# Side-chain swaps in a nanobody against a pyridoxamine 5'-phosphate oxidase family protein

The target was a bacterial protein of the pyridoxamine 5'-phosphate oxidase family.

Target sequence: MNLREILREGGTGVIATAGKDGVVNTAIYAVPEVVGENLVVFGMTEGRTLDNVKENPNAAYLYISPDNRYSGARLTLRLKKIDDSGPLLEMKKEKLAKIIGEDSAEKLRYLATFEVVEVRPLI

Starting nanobody: QVQLQESGGGLVQPGGSLRLSCAASGSSFKPVGMGWYRQTPGNQRELVATIYVRGSTDYADSLKGRFTISRENAENTVYLQMNSLKPEDTAIYYCKYTELGANFAFIAYWGQGTQVTVSS

Structure prediction before any mutation:
């Protein structure tokens, strides 16, 4: 099982989070970058997803492969850190700005690093 | 919603050239780029070339120097110039249009594909 082979560019992903009260939120999120055998990084902005993971580090990511809607994976995630500054964040903002423009790339305010504690098939 | 119209495929001899075109129409919230992918039977679609609205380009490494993508922003049309064509370039070529969705996700629209056949 290789996260880079599973989390291919072009797929569709939904992250599920909850705060301390257990109220579940879902949001469409870009496929995260794999930065280790079991570590993934999401770019984030202010919002309910970020607020939830600060209160409750548990999350799930449902990923649907670009090839067909029944291929993909379900990731069980645990937050390890959130970065709001630093060279990695600035590098990712710069790369993104070349694609979507500086105004949109400036909304990339945070990098949230999660451990992937379990990988399950999509179906 | 975005609609894509592709043209320019066909049969060509090895060493020949073709130019594909793809015109996008409709509305897009935040356009990101357009490009070309190709697919042979039994294989996944592979990147050929992408041009972004800011003008930067990406190419598959094996195709650099032979294929050139260009964009006419006023007409919302992209072109793929294919030179020095080889039999292994035979494939269905798909136009892809990309717009920005939420939380840095991209939304892709695909054309119906145009056949390129390179044979003697």

The site combined a helical region of the target, around L96 to K107, with strand and loop residues at A27 to A30 and F42 to T45, and loops near G10 and P66. Both chains are numbered sequentially, without an antibody numbering scheme. All structures and binding outcomes were computed, and none was tested by experiment. At each step, a script made swaps in the current lead, the best design up to that point.

## CDR3 and its neighboring loops

Step 1 combined R to Y at position 54, in CDR2, with F to N at position 104, in CDR3, and predicted binding was greatly reduced. Binder R54 had rested against target K98 and G101, while F104 had lain among target G43, M44, L96, K107 and L108. The variant could not be placed reliably. A small polar amide probably suited that largely nonpolar pocket poorly, although the two swaps were not separated.

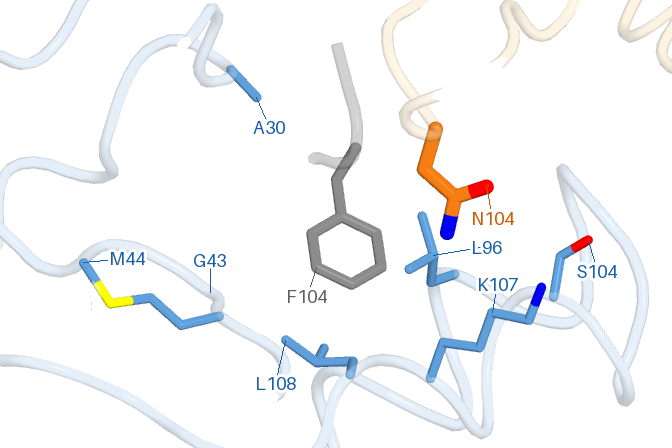
F to N at position 104, with the variant overlaid on the earlier pose, showing the old side chain in gray, the new one in orange and target residues, including M44, L96 and L108, in blue. Each close-up shows one of several predicted models, with close polar atoms joined by dashes; some don't hold up in repeat predictions, and the text doesn't count them.

In step 2, F to Y at position 104 and A to L at position 105 were strongly disfavored by the calculation. Binder A105 had touched target A30, next to the pocket occupied by F104, and no dependable binding mode remained. Either burying a tyrosine hydroxyl or crowding A30 with leucine could have been responsible.

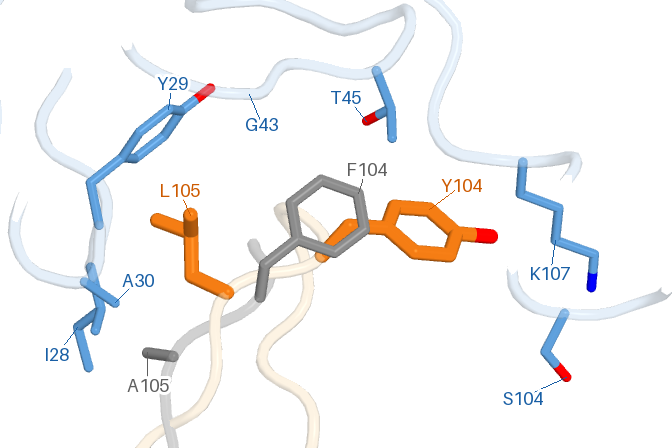
F to Y at position 104 and A to L at position 105, near target Y29, A30, G43 and K107.

Step 3, R to K at position 54 with N to D at position 103, was predicted to be harmful. Binder N103 had hydrogen-bonded to the backbone of target I28 and A30. Aspartate kept a bond to A30 and reached F42 but lost the bond to I28, perhaps because its side chain cannot donate one. Binder K54 met target I100 in place of K98 and G101. The nanobody also shifted, gaining contacts through A102 while its Q44 lost a hydrogen bond to target R8, so no single cause stood out.

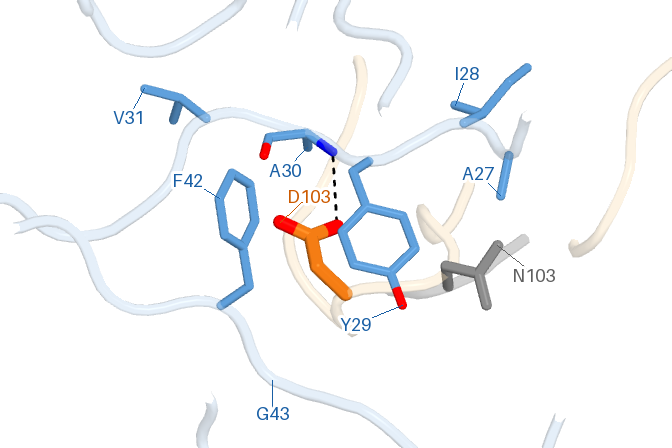
N to D at position 103, among target I28, Y29, A30 and F42.

Step 4 made V to Y at position 32, in CDR1, and L to F at position 100, in CDR3, and predicted binding fell sharply. Binder V32 had only grazed target I99 and I100, and binder L100 had leaned on target I100. The variant had no trustworthy placement. Two aromatic rings may have been too bulky for this patch, despite its hydrophobic character.

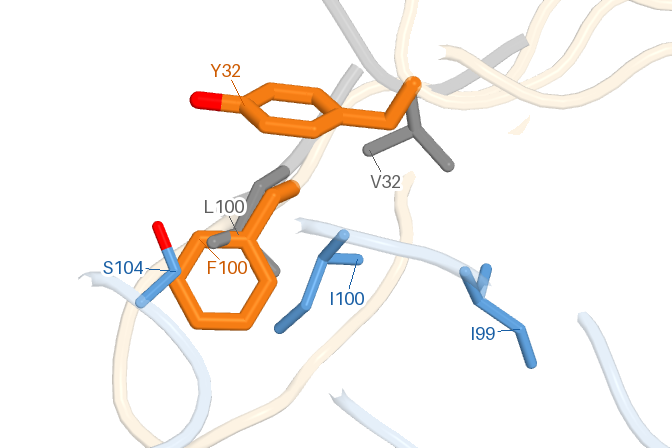
V to Y at position 32 and L to F at position 100, beside target I99, I100 and S104.

Step 5 paired F to Y at position 104 with A to I at position 105 and was predicted to be very harmful. The contacts of binder F104 with its pocket and A105 with target A30 gave way to an uncertain pose. A branched isoleucine plausibly needed more room than was available, but as in step 2, the tyrosine could also have been the cause.

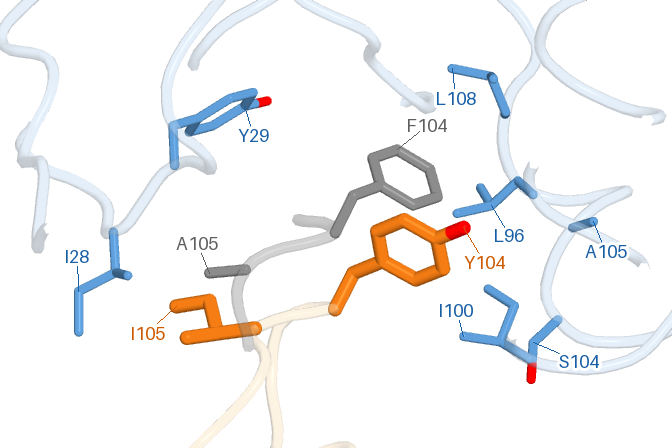
F to Y at position 104 and A to I at position 105, overlaid on the earlier pose near target I28, Y29, L96 and L108.

With A to G at position 105 in step 6, predicted binding was improved, and the variant became the current lead. Glycine only brushed target A30, and the nanobody settled differently. Binder A102 gained a backbone hydrogen bond with target I28 and contact with Y29, and binder R54 reached target I100. In exchange, binder N103, Q44 and L100 lost their respective links to target I28, R8 and I100. Removing the methyl group may have given the loop room or flexibility to seat better.

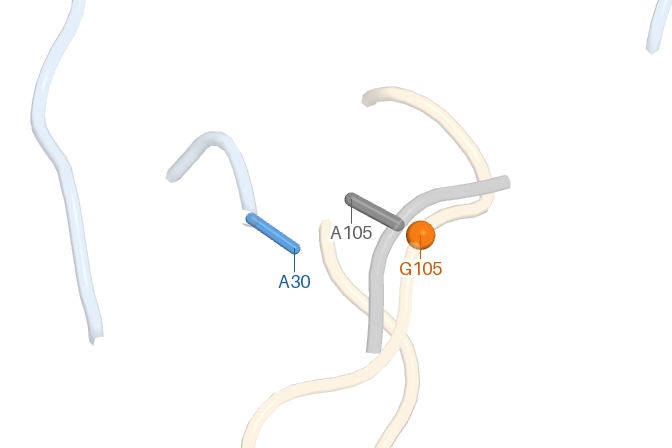
A to G at position 105 beside target A30, with the old binder overlaid on the new pose.

Step 7 introduced N to A at position 103 and F to W at position 106, which the calculation heavily disfavored. Binder N103 had contacted target Y29, A30 and F42 and bonded to the A30 backbone, while F106 had covered target L96 and I99. No reliable complex emerged. Alanine removed the amide and tryptophan enlarged the ring, and either might have unseated the loop.

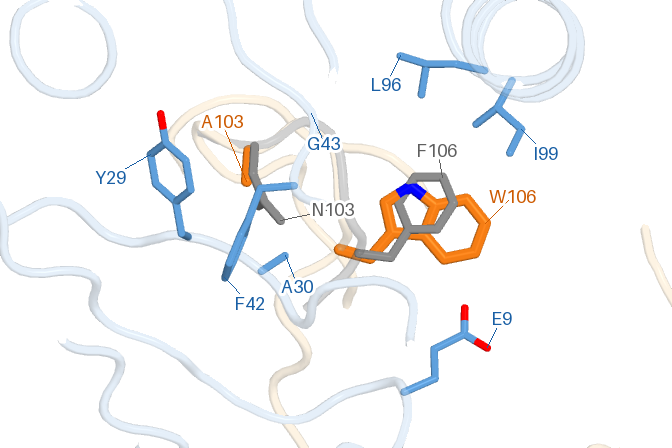
N to A at position 103 and F to W at position 106, with target Y29, A30, F42, L96 and I99.

## CDR1 and the base of CDR3

Step 8, F to G at position 29 with K to E at position 30, was predicted to be helpful, and both CDR1 swaps were carried forward. Neither old residue had held a persistent contact in the current lead. G29 made none either, but E30 hydrogen-bonded to target S104. Binder K30 had been close to target K107 in the starting design, so a negative charge plausibly suited this area better. Binder V32 and L100 also gained contact with target I100, although backbone bonds to target I28 and G10 were lost. The contribution of each swap remained unresolved.

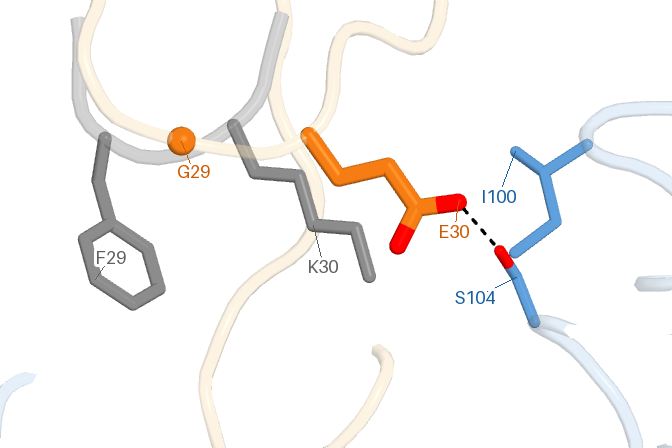
F to G at position 29 and K to E at position 30, with target I100 and S104.

Step 9 made A to L at position 108 and left predicted binding essentially unchanged, so the swap was not kept. Both side chains lay against target G10. Binder V53 gained contact with target I100, while binder I107 parted from target I28 and A30, and W110 lost its bond to the G10 backbone. The extra bulk apparently offered no net advantage.

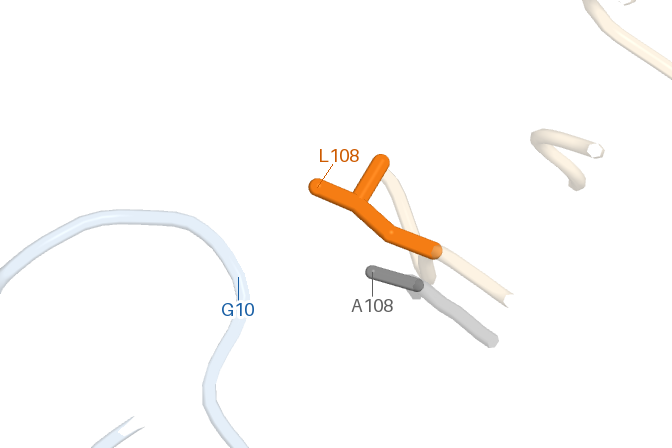
A to L at position 108, next to target G10.

## CDR2 and the length of CDR3

In step 10, R to M at position 54 and N to Q at position 103 greatly reduced predicted binding. Binder R54 had spanned target I99 to G101, and N103 had hydrogen-bonded with the backbone at target A30 and G43. The variant found no convincing position. Glutamine carries its amide one carbon farther out, which may have spoiled a close fit, though the loss of arginine could also have mattered.

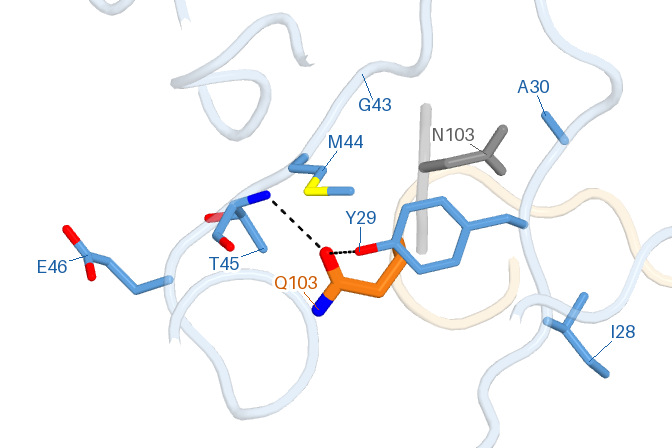
N to Q at position 103, near target Y29, A30, G43 and M44.

Step 11 joined R to E at position 54 with F to V at position 106, and the pair was disfavored by the calculation. Binder E54 retained target I99 but lost I100 and G101. V106 no longer reached target L96 and only skimmed I99. Shorter side chains seemed to cover the helical patch less well, despite some new contacts elsewhere.

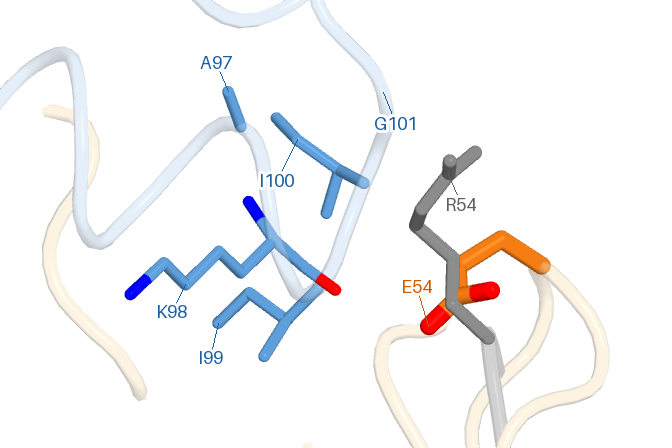
R to E at position 54, facing target A97 to G101.

Step 12 brought T to D at position 98 and A to I at position 102, both in CDR3, and predicted binding was improved. This variant became the current lead. Binder position 98 had no lasting target contact before or after, and I102 lay against target Y29 as alanine had. Isoleucine may have covered the aromatic ring more fully, but the contacts did not clearly explain the gain, and an indirect effect of D98 remained possible.

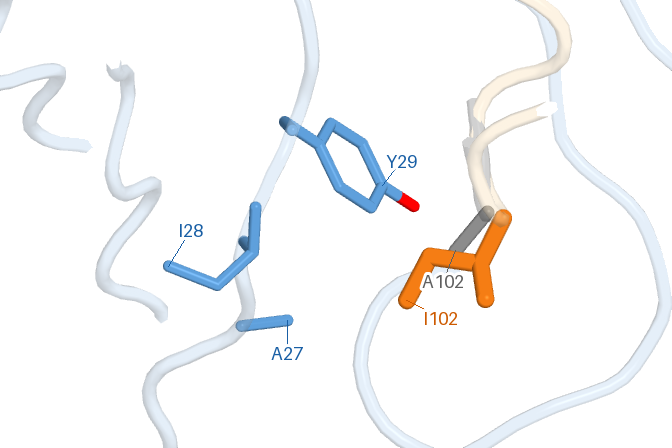
A to I at position 102, beside target A27, I28 and Y29.

Step 13, R to K at position 54 with G to A at position 105, was predicted to be harmful. Lysine kept the positive charge but made only glancing contact with target K98 to G101. Alanine restored packing against target A30, while binder I107 lost its own contact there. The result was consistent with the preference for glycine in step 6, and with a possible packing role for arginine.

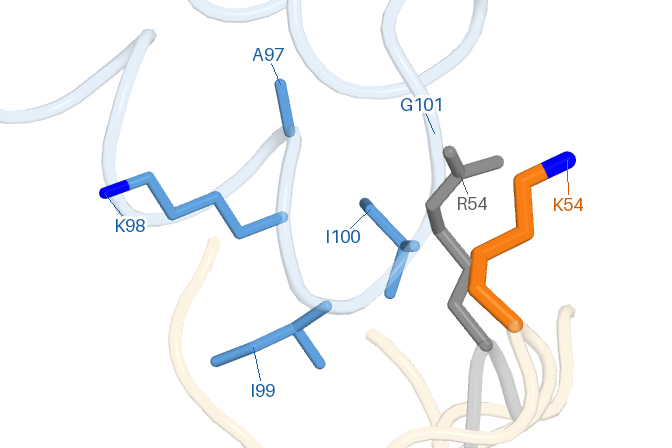
R to K at position 54, alongside target A97 to G101.

In step 14, F to S at position 104 was strongly disfavored by the calculation. Phenylalanine had filled the space among target G43, M44, T45, L96, K107 and L108, and the serine variant could not be positioned with confidence. Because this swap stood alone, it pointed to the ring as an anchor that a small polar side chain could not replace.

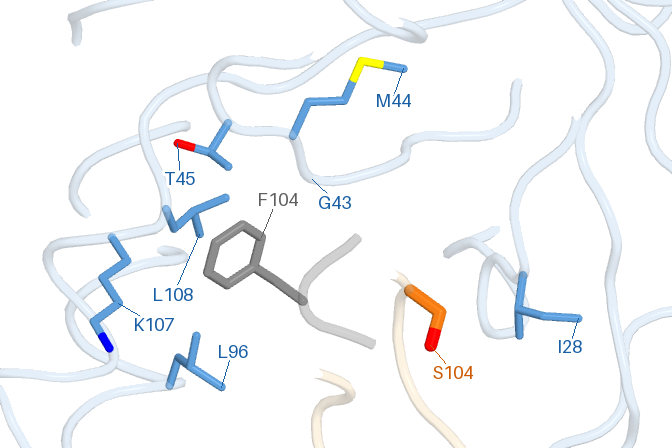
F to S at position 104, overlaid on the earlier pose among target G43, M44, L96, K107 and L108.

Step 15, K to S at position 96, was predicted to be harmless but brought no gain and was not retained. Binder K96, at the start of CDR3, had only just reached target E9 and G10, and serine made no stable contact. Any attraction between the lysine and E9 apparently counted for little.

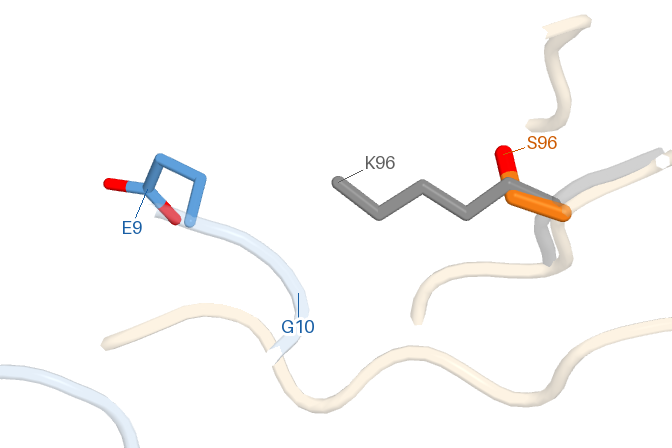
K to S at position 96, near target E9 and G10.

## The whole interface

The best design came from step 12, and its predicted binding was greatly improved over the start, with a confidently modelled interface. It carried G29, E30, D98, I102 and G105.

Final nanobody: QVQLQESGGGLVQPGGSLRLSCAASGSSGEPVGMGWYRQTPGNQRELVATIYVRGSTDYADSLKGRFTISRENAENTVYLQMNSLKPEDTAIYYCKYDELGINFGFIAYWGQGTQVTVSS

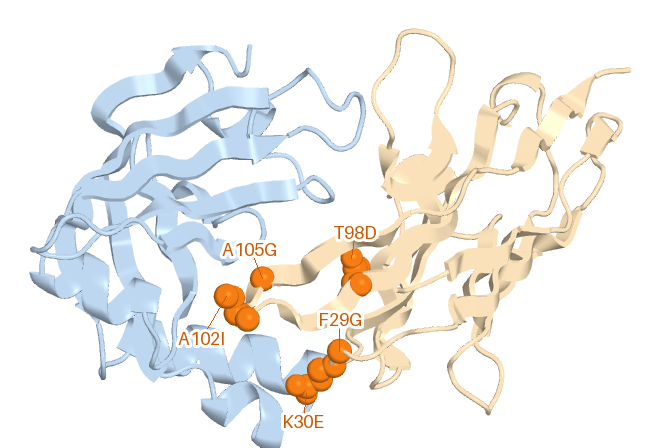
The final complex, with the target in pale blue, the binder in pale orange and side chains that differ from the start as orange spheres.

The predictions favored an interface built around binder F104, seated in the pocket bordered by target M44, L96 and L108, with glycine beside it at position 105. Single swaps supported both choices. Paired swaps suggested keeping a short amide at binder position 103 for bonding to the target backbone, phenylalanine at 106 against target L96 and I99, and arginine at 54 along target I99 to G101. Binder E30 near target S104 and a hydrophobic I102 against target Y29 each belonged to a favored pair. Framework residues Q44, R45 and W110 added hydrogen bonds to the target loops but were never varied.

The predictions argued most directly against a small polar residue at binder position 104. They also disfavored combinations that put tyrosine at 104 with a bulky residue at 105, placed aromatic rings at both 32 and 100, or replaced R54, N103 or F106.